Side-chain changes in a minibinder designed against aspartate kinase

The target is aspartate kinase from Alphaproteobacteria, or possibly one domain of it.

Target sequence: MAGPVKDTQAMISGMAPVLDETIYHFCVAPEDLLPEALASFREEEGLSLILSDTVAEKNGLPRDLPMHRITLTVHSALDGVGLTAAVATVLAQAGIACNMVAGAHHDHAFVPAGDAQRAVALLKTLAAGD

Starting binder sequence: DDDDRRVTARVLSAEVELTADGNLLVIARVEYELEDADGYREGYGHLVLIADEDGTEVKDAFLLDRNNTVYPLPVIN

Predicted starting complex, target first:
Amino acid sequence: MAGPVKDTQAMISGMAPVLDETIYHFCVAPEDLLPEALASFREEEGLSLILSDTVAEKNGLPRDLPMHRITLTVHSALDGVGLTAAVATVLAQAGIACNMVAGAHHDHAFVPAGDAQRAVALLKTLAAGD
Amino acid sequence: DDDDRRVTARVLSAEVELTADGNLLVIARVEYELEDADGYREGYGHLVLIADEDGTEVKDAFLLDRNNTVYPLPVIN
Repeated sequence: MAGPVKDTQAMISGMAPVLDETIYHFCVAPEDLLPEALASFREEEGLSLILSDTVAEKNGLPRDLPMHRITLTVHSALDGVGLTAAVATVLAQAGIACNMVAGAHHDHAFVPAGDAQRAVALLKTLAAGD
Repeated sequence: DDDDRRVTARVLSAEVELTADGNLLVIARVEYELEDADGYREGYGHLVLIADEDGTEVKDAFLLDRNNTVYPLPVIN
């Protein structure tokens, strides 16, 4: 926990976004690729996997919307509000698609690779505050 | 650009770093005046610039106000 911080601005200011240089793709893919997937979830249409560019290329999967992952390293209170909304809002106002994935330890934002540096810049600015 | 948005800013402090793709990122605390189709606003906030490595070509510019509302700015090189 980032501690008992309840102030939305204090939680945001503790955020330290880190850009993952790996390119990822969101793919519908066979279950035998699960061991190579960063993340997976089942949808009505099939199995959705987040795969690295190398794995997607090797398996002939579509690579037309490459993504970068930005990890938010802050740990906010479980019942905290506003951090995810602030992140998504800032990126949306800049015209940047944002796909949030929650992990056990951190939230992750996946953005189009061509927008990744702009996204990180905006999130660093959001964290700087005032 | 036909974007109505105009900004004037006085830089109070700035941080500069190189991005992974070889550009300069400037995050500056500013006192600004902003005018666009929604009217006139002024205040304190952040100016975010992404420029090429030698700083001669601005690729992206944003103003964030105190509430973190993002105002994309027209880029003129």

Every structure and binding outcome here comes from a computed prediction, not from measurement.

Round 1 applies A20I+F62M+N68L to the starting binder, in which A20 grazes target Q117, F62 lies against target A94, R118 and L122, and N68 meets target L126. Predicted affinity decreases sharply, and the start remains the parent sequence. The model finds no reliable binding position for the variant. Losing the aromatic ring may loosen the packing, but the three effects cannot be separated.

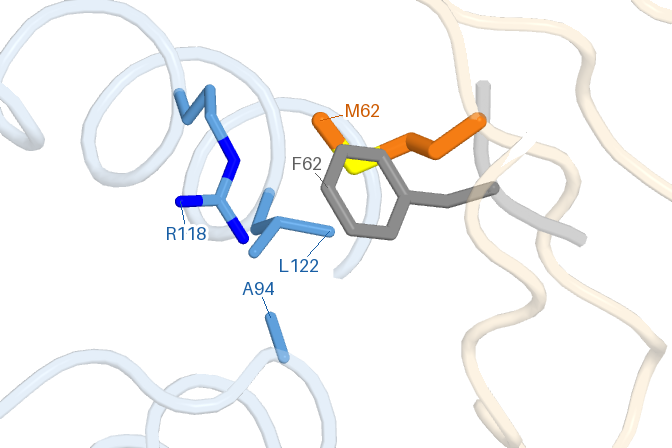
F62M beside target A94, R118 and L122, with the old side chain in gray, the new one in orange and target residues in blue. Throughout, dashed lines are the polar contacts of just the one model drawn; the discussion ignores those that don't recur across predictions.

Round 2 makes the single mutation T19D on the binder's first strand, where threonine only brushes target Q117. The variant ranks worse and is dropped. Aspartate actually makes fuller contact with Q117, so the contacts do not explain the decline.

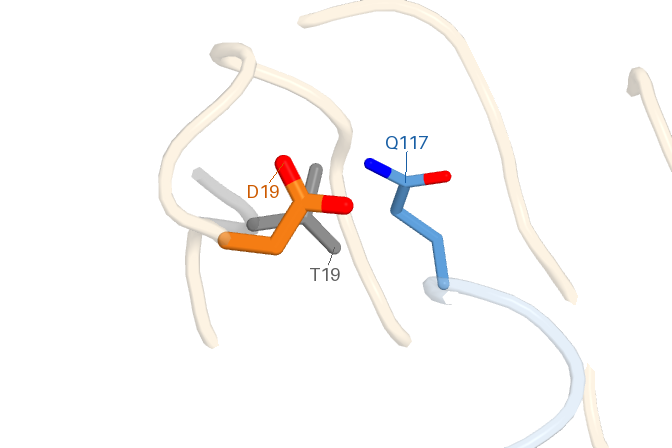
T19D next to target Q117.

In round 3, A20N+H46N+D60Y replaces the loop alanine near target Q117 and two strand residues. Binder H46 touches target T125, G129 and D130 and hydrogen-bonds to the G129 backbone, while binder D60 forms a salt bridge with target R118. By the model, this variant is far less likely to bind. Its placement is uncertain, though tyrosine cannot keep the charge pair and asparagine may be too short to reach the target's terminal loop.

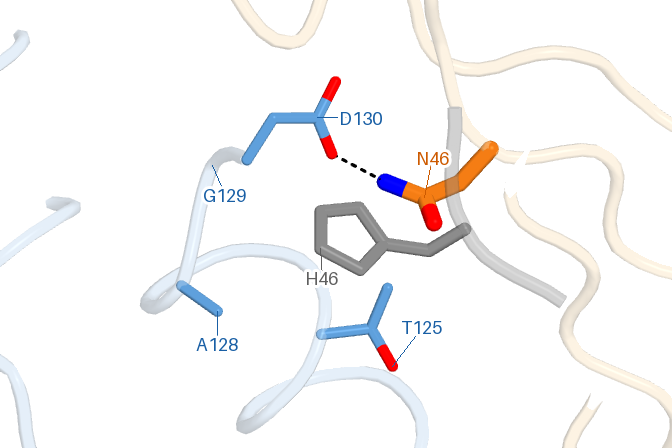
H46N with target T125, A128, G129 and D130.

Round 4 tests L64I+N68L, at binder positions that rest on the target's helical T125 and L126, respectively. The pair is predicted to impair binding severely, and no dependable complex emerges. N68L also appears in round 1, which casts suspicion on it, but isoleucine branches closer to the backbone than leucine and could itself fit poorly.

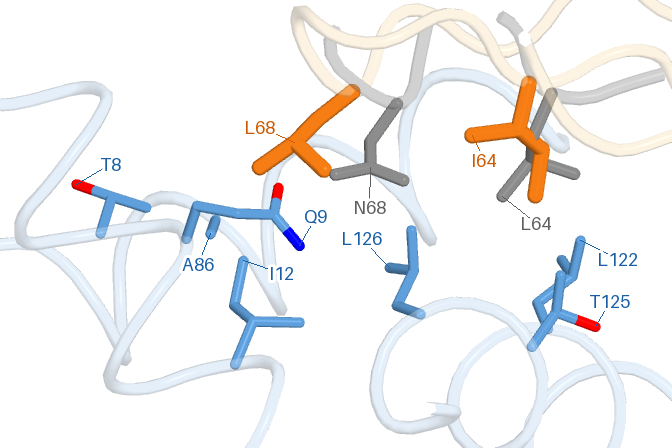
N68L and L64I among target T8, Q9, I12, A86, L122, T125 and L126.

Round 5 introduces V70N on the binder's fifth strand, where valine sits against target V90 and Q93 and makes a backbone hydrogen bond with Q93. This one mutation ranks far worse, leaving the parent sequence unchanged. The model cannot settle on a bound arrangement. The site probably needs a nonpolar side chain, since burying an amide against target V90 would cost it hydrogen bonds to water.

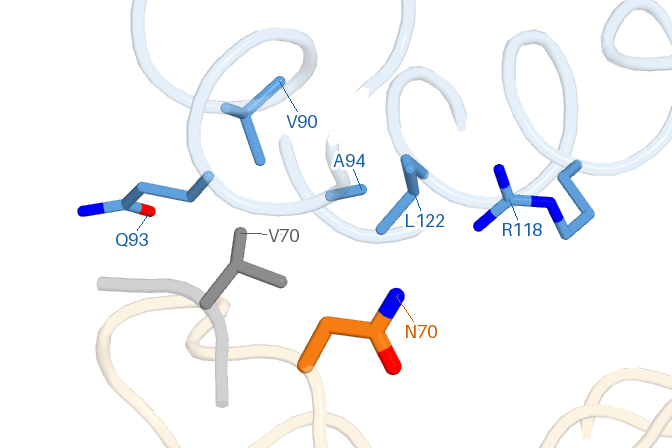
V70N with target V90, Q93, A94, R118 and L122.

Round 6 tries H46K, replacing the third-strand histidine that spans target T125, G129 and D130. Predicted affinity increases, and the variant becomes the parent sequence. Lysine lies along T125 and hydrogen-bonds to its backbone. Elsewhere, binder R29 gains a hydrogen bond to the target G129 backbone, binder I50 reaches target A121, and binder F62 loses contact with target R118. A long, positively charged donor plausibly suits the exposed carbonyls near the end of the target helix.

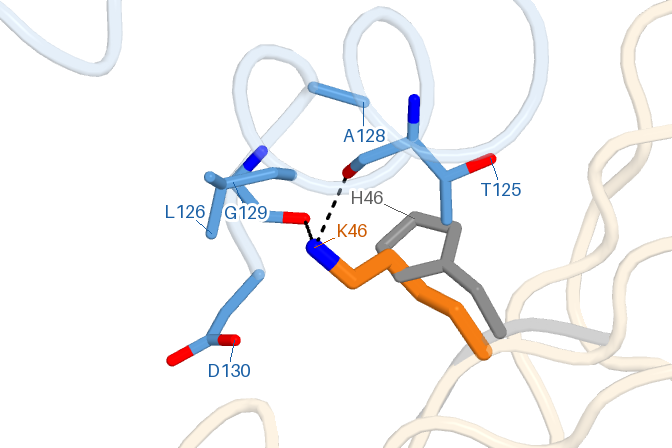
H46K near target T125, L126, A128, G129 and D130.

Round 7 adds A20Q+P72E at two peripheral binder sites, the loop alanine skimming target Q117 and a fifth-strand proline skimming target Q93. The design ranks better, and both mutations are carried forward. Binder Q20 now touches target L19 and hydrogen-bonds to its backbone, whereas E72 only grazes target A94. Binder F62 regains target R118 and gives up A94. Glutamine's reach to a target strand is an appealing explanation, although neither mutation is tested alone.

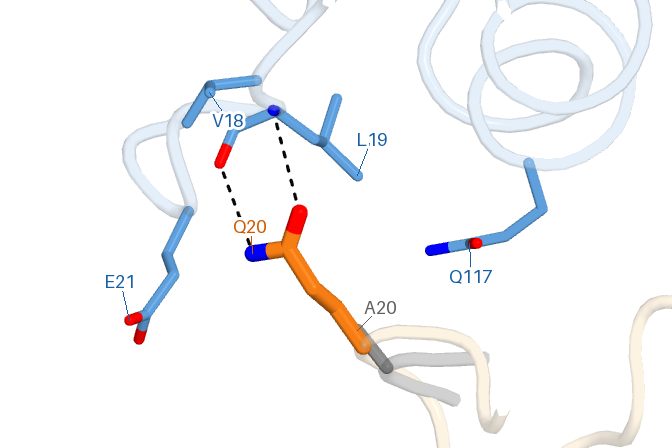
A20Q with target V18, L19, E21 and Q117.

In round 8, K46M+I50H alters two residues on the binder's third strand. K46 bonds to the target T125 backbone and touches G129, while I50 contacts target R118 and A121. Predicted affinity decreases greatly, and the variant, which has no trustworthy docking, is discarded. Methionine cannot donate lysine's hydrogen bond, and histidine puts a polar ring into an aliphatic contact, so either could be responsible.

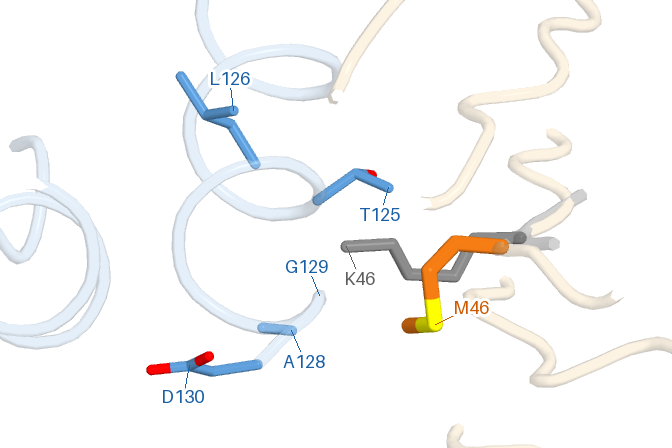
K46M beside target T125, L126, A128, G129 and D130.

Round 9 makes V48P in the same strand, at a valine that leans on target T125. The result is much less likely to bind, by the model, and its contacts cannot be assigned reliably. Proline lacks the backbone NH used in strand pairing, so it probably distorts the sheet that presents the neighbouring interface residues.

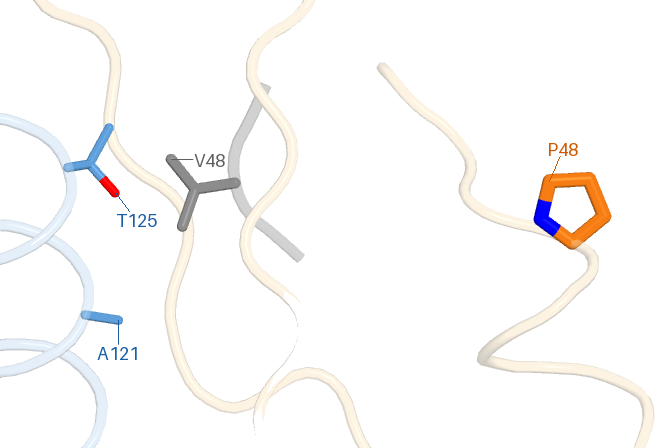
V48P, overlaid on the parent's pose, with target A121 and T125.

Round 10 combines I50V+D60R. In the parent sequence, I50 covers target R118 and A121, and D60 pairs with the charge of R118. The combination ranks far worse and yields no convincing complex. Placing one arginine beside another likely turns attraction into repulsion, and the smaller valine may also leave a gap.

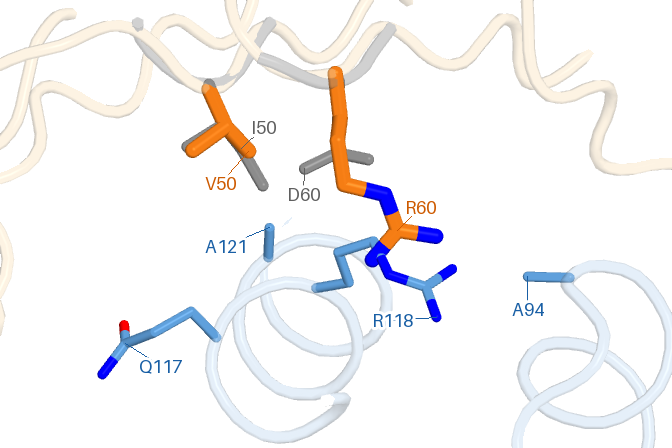
I50V and D60R, superposed on the parent's pose, with target A94, Q117, R118 and A121.

Round 11 examines K46L+F62R, replacing the lysine bonded to target T125 and the fourth-strand phenylalanine that rests on target R118 and L122. These mutations are predicted to impair binding heavily, with the binder's position left unresolved. Leucine offers no side-chain donor, and arginine would bring positive charge to a site that is already positive and partly hydrophobic. Both may contribute.

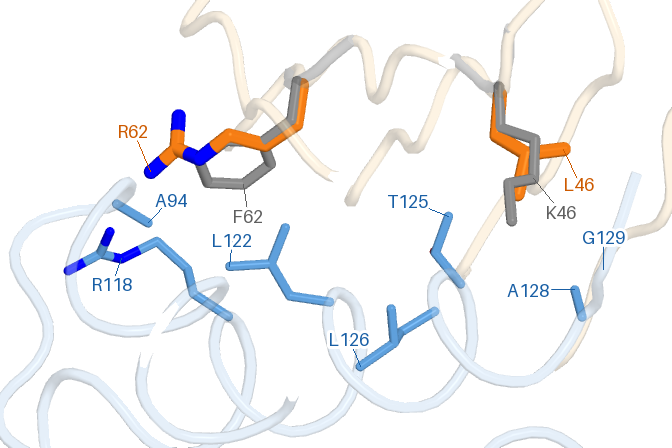
K46L and F62R, laid onto the parent's pose, with target A94, R118, L122, T125, L126, A128 and G129.

Round 12 puts K46N+F62Q at the same two sites, facing target T125 and G129 and target R118 and L122, respectively. Predicted affinity decreases steeply, so the parent sequence from round 7 stands. No firm binding geometry is available, but neutral amides plausibly supply neither lysine's reach and charge nor phenylalanine's broad nonpolar surface.

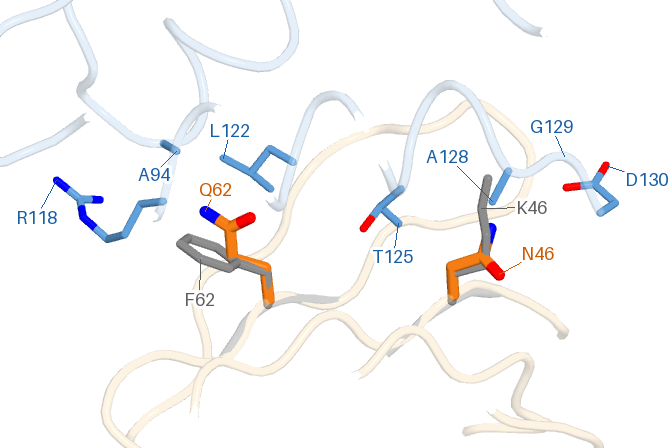
K46N and F62Q, overlaid on the parent's pose, with target A94, R118, L122, T125, A128, G129 and D130.

Round 13 brings N23D+E31D+L64M. Binder N23 and E31, on the second strand, have no persistent target partner, while L64, on the fourth, touches target T125. The model finds this variant more likely to bind, and all three mutations enter the parent sequence. Neither aspartate engages the target consistently, but M64 contacts target V90, T125 and L126. Binder D21 also gains a hydrogen bond to target Q117, and binder Y44 and V70 reach target D130 and L122, respectively. Flexible methionine may fill the space between two target helices more fully, though indirect help from the aspartates cannot be excluded.

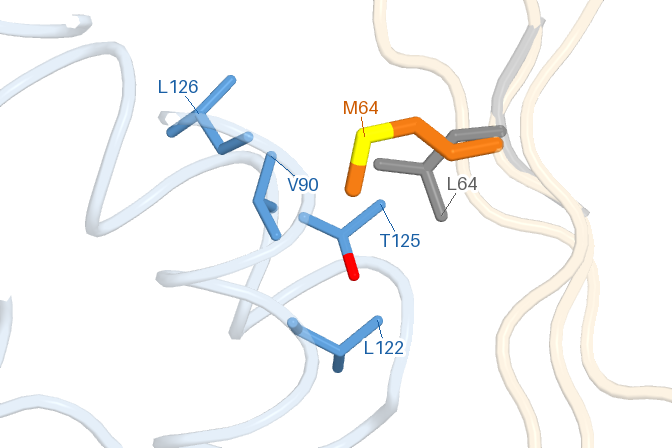
L64M among target V90, L122, T125 and L126.

Round 14 tests D60E+T69P+V70H. At this stage binder D60 lies against target R118, T69 lightly meets target Q93, and V70 contacts target V90, Q93 and L122, keeping its backbone bond with Q93. The variant ranks much worse and is not kept. It cannot be placed with confidence. A polar ring at position 70 may be unwelcome for the reason suggested in round 5, and the adjacent proline could deform the strand.

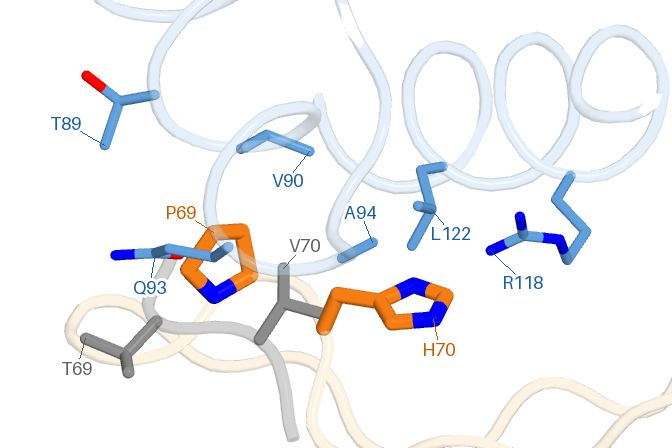
V70H and T69P, superposed on the parent's pose, with target T89, V90, Q93, A94, R118 and L122.

In round 15, T19S+I27T+F62Y changes a threonine at the edge of target Q117, an isoleucine against target K124 and T125, and the phenylalanine on target R118 and L122. There is a large decrease in predicted affinity. Binder S19 hydrogen-bonds to Q117, and Y62 hydrogen-bonds to R118 while touching target A94 and L122, but T27 scarcely reaches T125. The binder also loses the packing of E17 on target K124 and of D60 on target R118, along with the bond from Q20 to the target L19 backbone. The new hydrogen bonds apparently do not compensate for these losses.

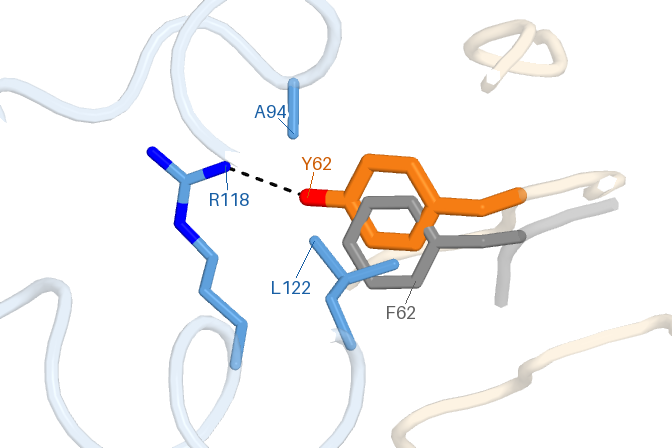
F62Y with target A94, R118 and L122.

Round 16 applies D21N+L25F+I27K. The binder's loop residue D21 hydrogen-bonds to target Q117, and on its second strand L25 meets target A121 and K124 while I27 meets target K124 and T125. Binding is predicted to be strongly impaired, and the parent sequence is retained. Without a credible complex the cause is uncertain, but phenylalanine may crowd the helix and the new lysine may repel target K124.

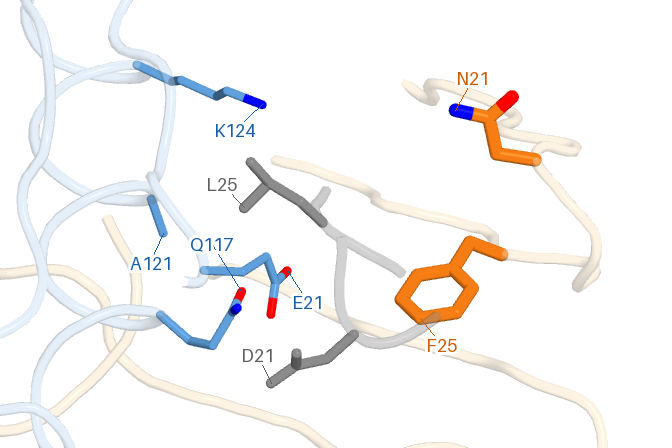
L25F and D21N, laid onto the parent's pose, with target E21, Q117, A121 and K124.

The best design overall comes from round 13 and carries A20Q+N23D+E31D+H46K+L64M+P72E. It ranks far better than the start, and its interface is predicted with confidence.

Final binder sequence: DDDDRRVTARVLSAEVELTQDGDLLVIARVDYELEDADGYREGYGKLVLIADEDGTEVKDAFLMDRNNTVYELPVIN

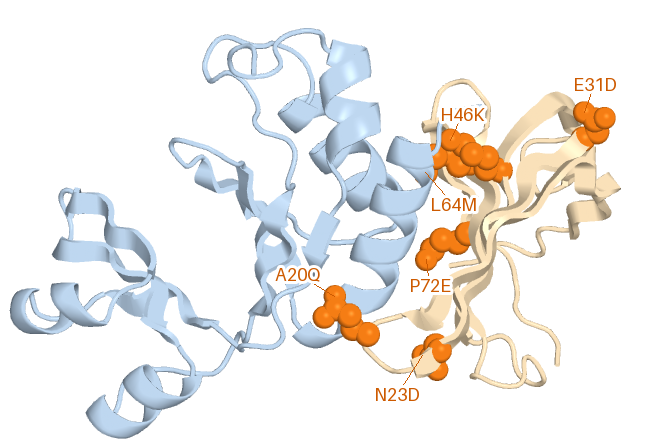
The whole final complex, with the target in pale blue, the binder in pale orange and side chains that differ from the start as orange spheres.

The predictions favor a binder sheet that lays nonpolar side chains along the target helix from R118 to L126 and across to target V90. Binder L25, I27, V48, I50, F62, M64 and V70 form this core, with aliphatic residues on the second and third strands, phenylalanine at 62, a long flexible chain at 64 and a compact hydrophobic one at 70. Of these, only positions 48 and 70 are probed by single mutations, so the other preferences are more tentative.

Around the core, the predictions favor long hydrogen-bond donors that reach the target backbone: binder K46 to target T125 and G129, binder R29 to target A128, G129 and D130, and binder Q20 to target L19. Acidic residues suit the helix's polar and basic side chains. In the final complex, binder E17 and E72 form salt bridges with target K124 and R118, respectively, binder D60 rests against R118, and binder D21 bonds to target Q117. The changes to avoid are proline at binder position 48, a polar side chain at 70 and aspartate at 19. Less certainly, the predictions also disfavor polar replacements elsewhere in the core and positive charges facing target R118 or K124.